Biochemist: Which surface of the target does this binder cover?

Structural biologist: It lies across a helical face and the neighbouring sheet edge of an acyl-CoA thioesterase from Oceanospirillales, where hydrophobic patches sit among charged side chains. Every structure and outcome here is computed, with each comparison settled by how a model rates the predicted interface and none by measurement.

Biochemist: The target sequence is: MQDLYDYPVVIEVTVAWGEMDAFQHVNNAQFFRYFESARVQYFDNLKILDYMNNYARGPILASTNAKFLAPVKYPDTLSVGIRSVQLESGRITQEYAVWSHETSRLVAKGESLLVFFDYKAGRPCEIPPALAESILKLEPYLAEKASS

The starting minibinder, 78 residues long, is: MRLDSHENRSGRFVLFEYEDDEGRAVEMMMPKSLAERLSREEIRAILDAVIDALEEEGVSVRFALDGSGTVLAPRPPQ

Co-folded model of the target and the binder:
């Protein structure tokens, strides 16, 4: 799990039998659901729910991609790491890494572009300053680059 | 056009998966409490506005769900 060292949020996912395809490994599409679970936990840890309940604003997944490095089979437990690698006024770029405990190796990587959107105004908006500050505290490397 | 939703494990958020008639796709994470106050028509209107705004800003609107690990191209209109 040394490959997840730089990921401030890591979730554990138990592979279900029904997630496998006819070739008896996890369908590649399922990894995007693993990424989703990590992404939701990331923002939940930052207390985004408190902010979103007060303002009709939130993140939109605008694009995502993955690189699949090795097959995954039931039974397995996966560690899914997520981190933010770029933070702009209204956009966040996040990276994912998936580690298989059964095979002790990295099995997938991913990226997502998130855009904050104001639901009532119907347009993109800035990341709320309090949330941006919380992200920078979680990702001090981003804060260091921004101040240099 | 496809609009599906599911809750996260804790049930605090609803994830809306949306694909328009041109095959452009996004996912919106919304607090369950807010999602419950909006009709399906209101949710769709928000998602249409999101896709249009992202296209105007030049953001690529796509979601790789086909299992290949590549980003899906937008579907042509029918």
């Amino acid at each position: 799990m040394q490959d997840l060292y730089d990921y401030p949020v890591v979730i554990e996912v138990t592979v279900a039998w029904g997630e496998m395809d006819a070739f008896q490994h996890v369908n590649n599409a399922q990894f995007f659901r693993y990424f989703e679970s990590a992404r939701v936990q990331y923002f939940d840890n930052l207390k985004i729910l408190d902010y979103m309940n007060n303002y009709a604003r939130g993140p939109i997944l605008a694009s995502t991609n993955a690189k699949f490095l090795a097959p995954v089979k039931y039974p397995d437990t996966l560690s899914v790491g997520i981190r933010s690698v770029q933070l702009e006024s209204g956009r966040i770029t996040q990276e994912y890494a998936v580690w298989s405990h059964e095979t002790s190796r990295l099995v997938a990587k991913g990226e997502s572009l998130l855009v904050f959107f104001d639901y009532k105004a119907g347009r993109p908006c800035e990341i709320p300053p309090a949330l941006a500050e919380s992200i920078l505290k979680l990702e001090p490397y981003l804060a260091e680059k921004a101040s240099s | 056009m496809r609009l599906d939703s599911h809750e996260n494990r804790s049930g605090r958020f609803v994830l809306f998966e949306y694909e328009d008639d041109e095959g452009r796709a996004v996912e919106m994470m919304m607090p369950k409490s807010l999602a419950e106050r909006l009709s399906r028509e209101e949710i769709r209107a928000i998602l249409d506005a999101v896709i249009d705004a992202l296209e105007e800003e030049g953001v690529s609107v796509r979601f790789a769900l086909d299992g290949s690990g590549t980003v899906l191209a937008p579907r042509p209109p029918q």

How do they fit together?

Structural biologist: Binder F13, L15 and M29 gather around target V40, while binder P31 rests on target L49 and M52. The backbones of binder E27 and R62 pair with target L61 and A62, respectively. The binder's second helix covers target V115, F117, Y119 and P124. Each step mutates the working design, the best so far, and is compared with it.

Biochemist: What happens with E57->G + G69->A?

Structural biologist: Predicted affinity is much lower. Binder E57, in the second helix, forms a salt bridge with target R91 and leans on P124, whereas glycine only grazes R91. Binder loop position 69 is marginal with either residue. Losing the glutamate's contacts and loosening the helix could explain the drop, though the mutations are not separated.

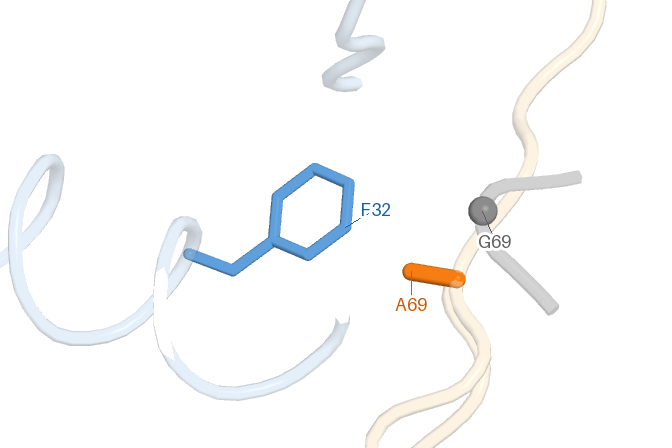
G69->A near target F32, with the old binder laid onto the new pose, the old side chain gray, the new one orange and target residues blue. Dashes in these pictures mark polar contacts in a single prediction; only those that persist from model to model count as bonds in the text.

Biochemist: And R9->L + L15->K?

Structural biologist: That scores far below the working design. No reliable pose emerges, so only the old contacts offer clues. Binder R9 is a loop residue without a steady partner, but L15, on the second strand, sits against target E36 and V40. Placing a charge against that valine is plausibly costly, even with a glutamate nearby.

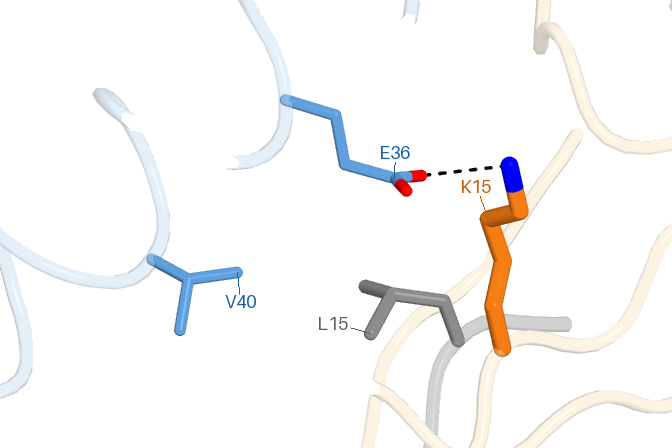
L15->K with target E36 and V40.

Biochemist: How does F13->W + E17->D fare?

Structural biologist: The modelled interaction gets weaker. On the binder's second strand, tryptophan keeps the phenylalanine's contacts with target V40, I48 and L49, adds M52, and hydrogen-bonds to D44 instead of resting against it. Binder D17 retains the salt bridge to target R33. Binder M29 and L34 lose some packing, but other contacts appear, so the interface gives no clear explanation.

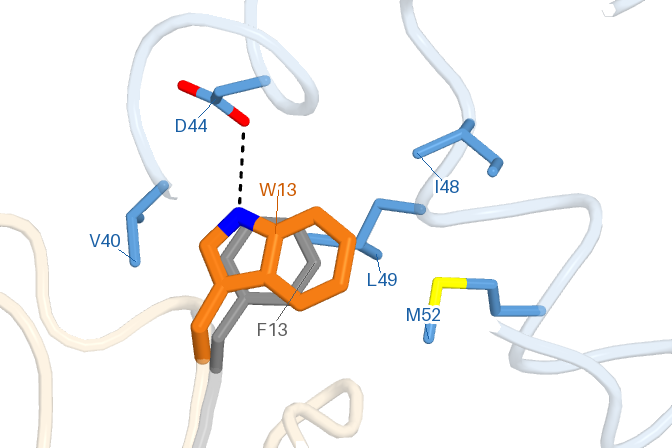
F13->W among target V40, D44, I48, L49 and M52.

Biochemist: What about H6->F + F13->G?

Structural biologist: Predicted affinity falls steeply, and the pose shifts. On the binder's first strand, phenylalanine cannot make the hydrogen bond from H6 to target E36. Glycine at binder position 13 removes the ring covering target V40, D44, I48 and L49. Binder N8 and L15 also leave target V40, and binder R12 loses its salt bridge to target D44, suggesting that one or both original residues help seat this sheet.

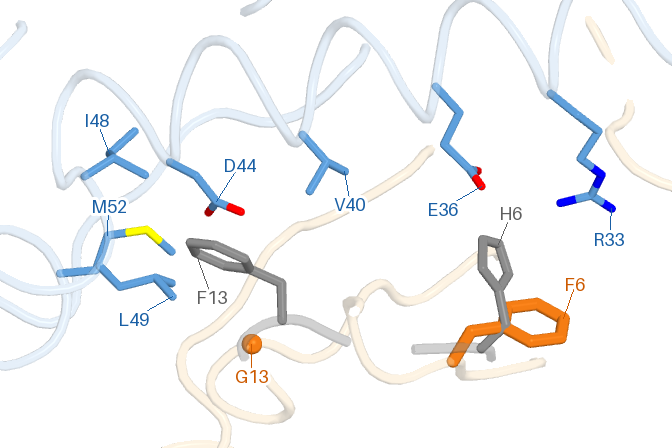
H6->F + F13->G with target R33, E36, V40, D44, I48, L49 and M52.

Biochemist: What does E27->R + L54->F do?

Structural biologist: It makes the modelled interaction far weaker, leaving no dependable pose. Binder E27, on the third strand, normally pairs with target R39, so arginine would bring two positive charges together, although target E36 is also close. Binder L54, in the second helix, fits against target V115, where a rigid ring might crowd. Either could be responsible.

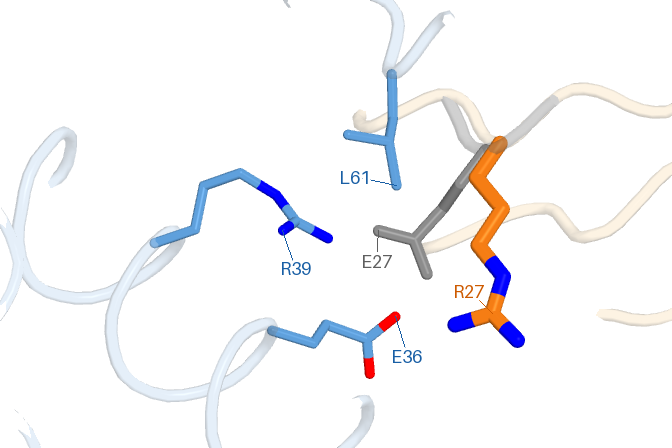
E27->R with target E36, R39 and L61.

Biochemist: And the step with A49->G + L54->A?

Structural biologist: It scores far lower, and the binder's placement is again uncertain. Binder A49 originally just brushes target F117 and G122, but glycine may destabilize its helix. Alanine at binder position 54 probably falls short of target V115. Leucine may be the size that suits this spot, though neither replacement comes alone.

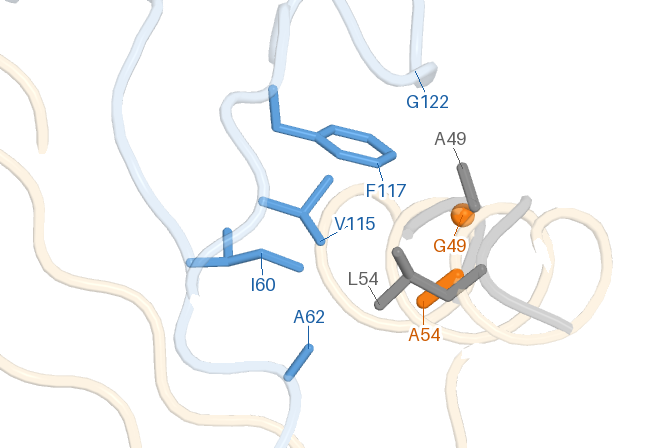
A49->G + L54->A with target I60, A62, V115, F117 and G122.

Biochemist: Where does N8->M + G67->N land?

Structural biologist: Far below the working design. Both sites are in binder loops. Methionine extends the asparagine's contact with target V40 to E36 and S37, while binder position 67 loses its faint touch on target N27 and A29. Elsewhere, binder H6 and I46 stop packing against target E36 and Y119, and binder E57 loses its salt bridge. Added local contact may come at the expense of the wider fit.

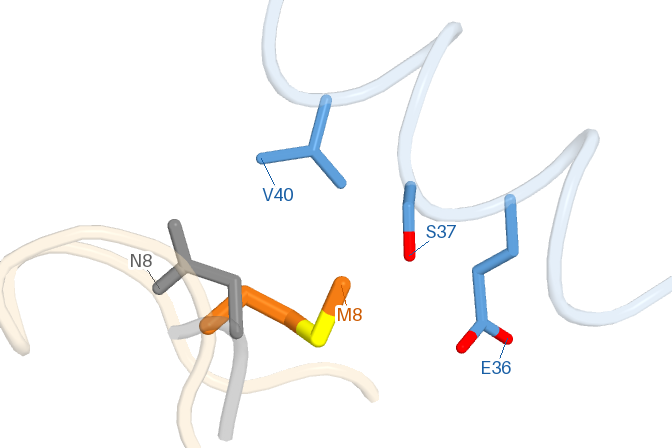
N8->M beside target E36, S37 and V40.

Biochemist: What comes of V26->F + S33->Y?

Structural biologist: Predicted affinity is lower. Binder position 26, on the third strand, meets target I60 either way, so the larger ring finds no new partner. In the binder's first helix, S33 hydrogen-bonds to target N53, whereas tyrosine makes no lasting contact. The cost could lie in that lost bond or in the added bulk.

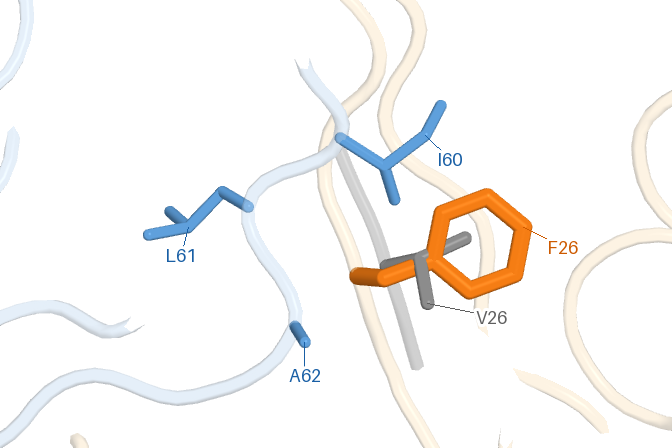
V26->F with target I60, L61 and A62.

Biochemist: How about R9->W + P31->M?

Structural biologist: This pair scores below the working design. Binder W9 reaches target Q41, which arginine does not, and binder M31 keeps the proline's contacts with target L49 and M52. Binder M29 gains a backbone bond to target P59, but both it and binder F13 come away from target V40. Uncovering that hydrophobic spot may outweigh the gains.

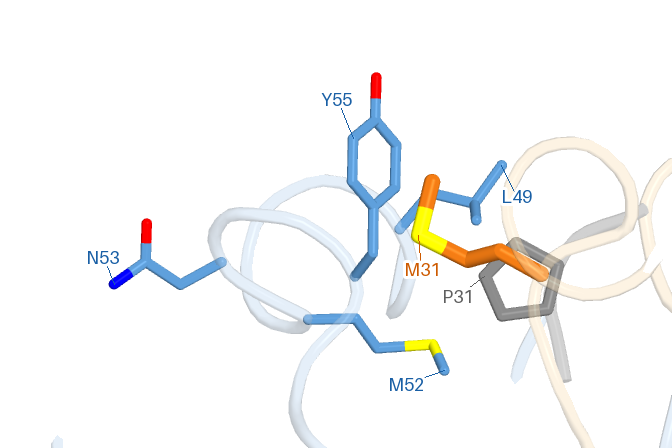
P31->M with target L49, M52, N53 and Y55.

Biochemist: And F13->S + S33->D?

Structural biologist: The modelled interaction gets much weaker, with no trustworthy pose. Serine is probably too small and polar to replace binder F13 over target V40, I48 and L49, consistent with the glycine result. Aspartate also adds a charge where binder S33 bonds to target N53, so the loss cannot be assigned to one site.

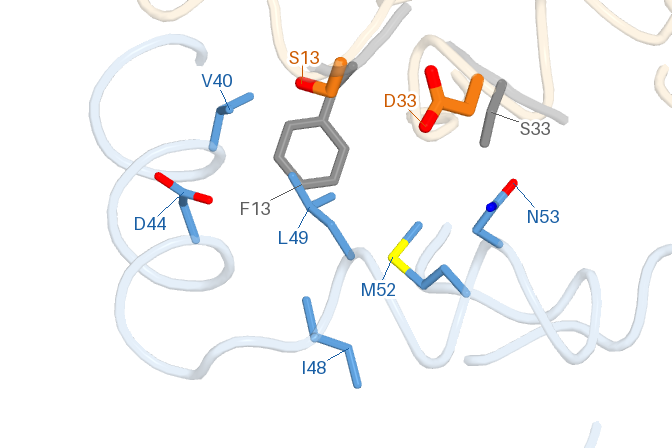
F13->S + S33->D with target V40, D44, I48, L49, M52 and N53.

Biochemist: What happens with R62->D + F63->L?

Structural biologist: Predicted affinity is higher, and this becomes the working design. Binder loop position 62 keeps its backbone bond to target A62 despite the charge reversal. On the fourth strand, binder F63 touches target L61 and T64, while leucine also meets A62 and S63. Binder M29 gains a backbone bond to target P59 and contact with R39, though it and binder F13 leave target I48. Leucine may let the binder settle closer along the sheet edge, but the aspartate could contribute too.

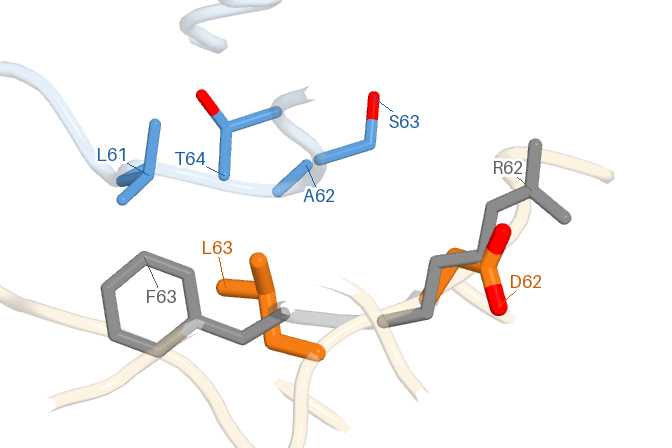
R62->D + F63->L along target L61, A62, S63 and T64.

Biochemist: What does P31->K + A73->M do from there?

Structural biologist: It scores far below the new working design. Binder P31, on the third strand, now nestles against target L49, M52 and N53. Lysine keeps L49 and bonds to the backbone of N53, but gives up M52. On the fifth strand, binder A73 rests on target F32, whereas methionine only skims target F68 and L69. Both sites may prefer compact side chains.

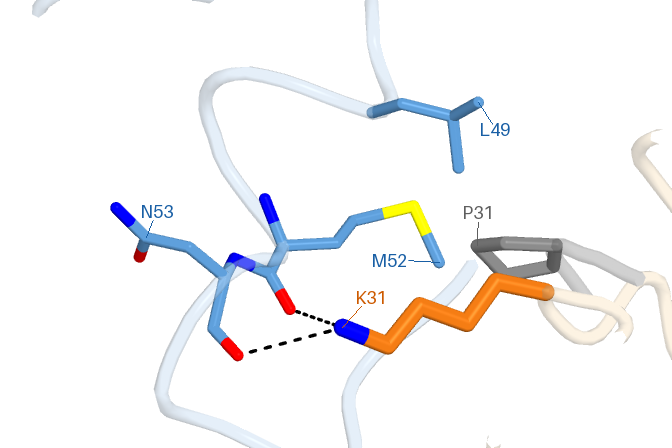
P31->K with target L49, M52 and N53.

Biochemist: How does L15->Y + S33->Y compare?

Structural biologist: Predicted affinity is much lower. Binder Y15 touches target E36 and V40 as leucine does, and this time binder Y33 engages target N53 through both hydrogen bonds and packing. However, binder R12 leaves target L49, and binder F13 leaves target D44 and M52. The larger rings may be displacing their neighbours.

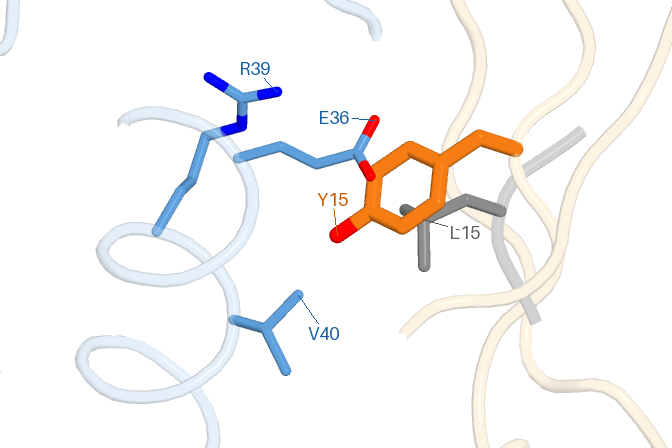
L15->Y with target E36, R39 and V40.

Biochemist: And E17->D + E27->F?

Structural biologist: The modelled interaction becomes far weaker. The shorter binder D17 now misses the salt bridge to target R33 while staying near the like charge of target E36. Binder F27 preserves the backbone bond and packing with target L61, but cannot pair with R39. Losing both salt bridges is a likely cause.

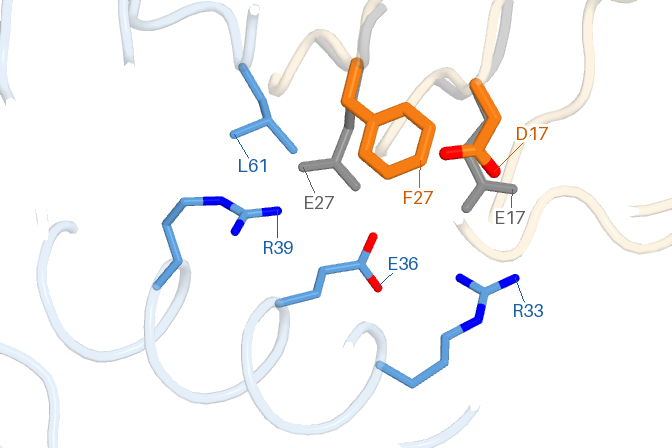
E17->D + E27->F with target R33, E36, R39 and L61.

Biochemist: What about L47->A + A49->R?

Structural biologist: That scores above the working design, and both mutations carry forward. In the binder's second helix, position 47 has no stable target contact before or after. Binder A49 hardly reaches target G122, but arginine lies against it and hydrogen-bonds to its backbone. Binder S10, F13 and V50 gain contacts with target D44, F43 and Y119, respectively, while some packing on target E36 and a bond to Y119 disappear. A long hydrogen-bond donor plausibly suits the accessible glycine backbone, though its effect is not isolated.

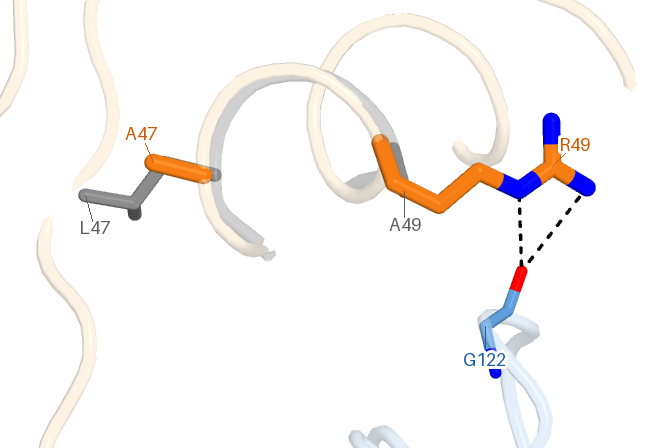
L47->A + A49->R with target G122.

Biochemist: Where does R49->M + D66->R come out?

Structural biologist: Predicted affinity is lower. Binder M49 lies against target F117 and G122 but cannot donate the arginine's hydrogen bond. Binder loop position 66 stays peripheral, trading a glancing contact with target A29 for others near F32, T64 and N65. Bonds from binder H6 to target R33 and binder S10 to target D44 also vanish. This fits a useful role for binder R49 without proving it.

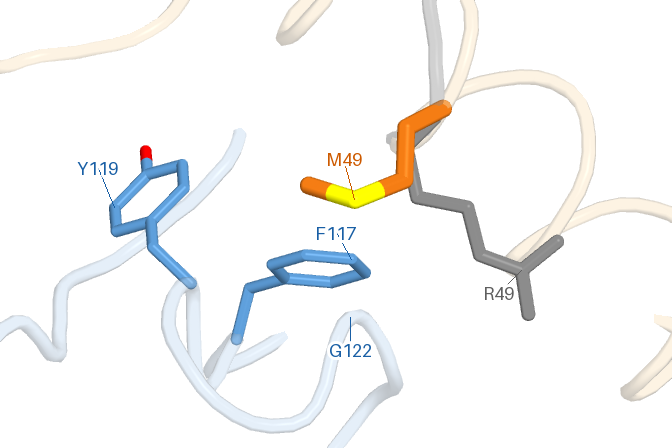
R49->M with target F117, Y119 and G122.

Biochemist: And S33->A + V71->I?

Structural biologist: The modelled interaction is essentially unchanged, so the working design stays. Alanine drops the hydrogen bond from binder S33 to target N53. In a binder loop, I71 settles against target A29, Q30 and R33, where valine makes only light contact. The changes may cancel, or neither may matter much.

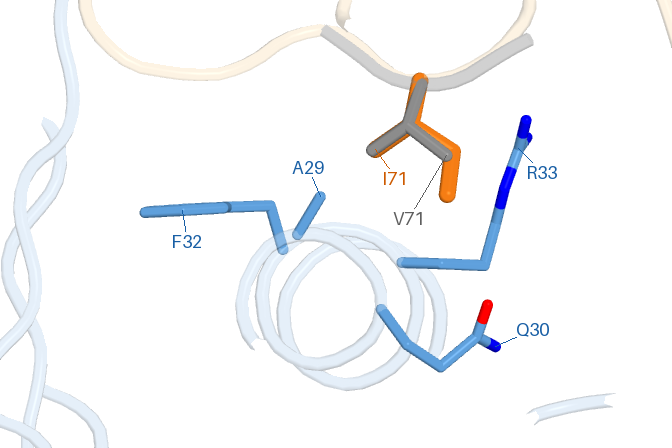
V71->I with target A29, Q30, F32 and R33.

Biochemist: Which design is best overall?

Structural biologist: The one carrying L47->A + A49->R + R62->D + F63->L. It scores far above the start, and its interface is predicted with confidence. Its sequence is: MRLDSHENRSGRFVLFEYEDDEGRAVEMMMPKSLAERLSREEIRAIADRVIDALEEEGVSVDLALDGSGTVLAPRPPQ

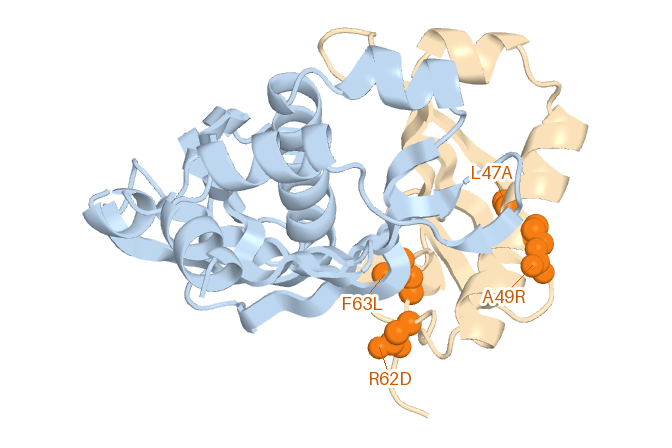
The final complex, with the target pale blue, the binder pale orange and side chains that differ from the start as orange spheres.

Biochemist: So what does this target want from a binder?

Structural biologist: Since the mutations come in pairs, preferences at single sites are inferences. On the target's helical face, from V40 to M52, the predictions favor a fitted hydrophobic cluster of binder F13, L15, M29 and P31, with binder glutamates 17 and 27 reaching target R33 and R39. Along the sheet edge, they favor backbone pairing with target P59, L61 and A62, together with binder D62 and L63. In the binder's second helix, they favor leucine 54 against target V115 and, alongside alanine 47, arginine 49 bonding to target G122.

They disfavor designs that shrink binder F13, put lysine or extra bulk at binder 15 or 31, replace either of those glutamates, or introduce glycine into the second helix. A larger side chain that gains contacts while its neighbours lose theirs often goes with lower predicted affinity.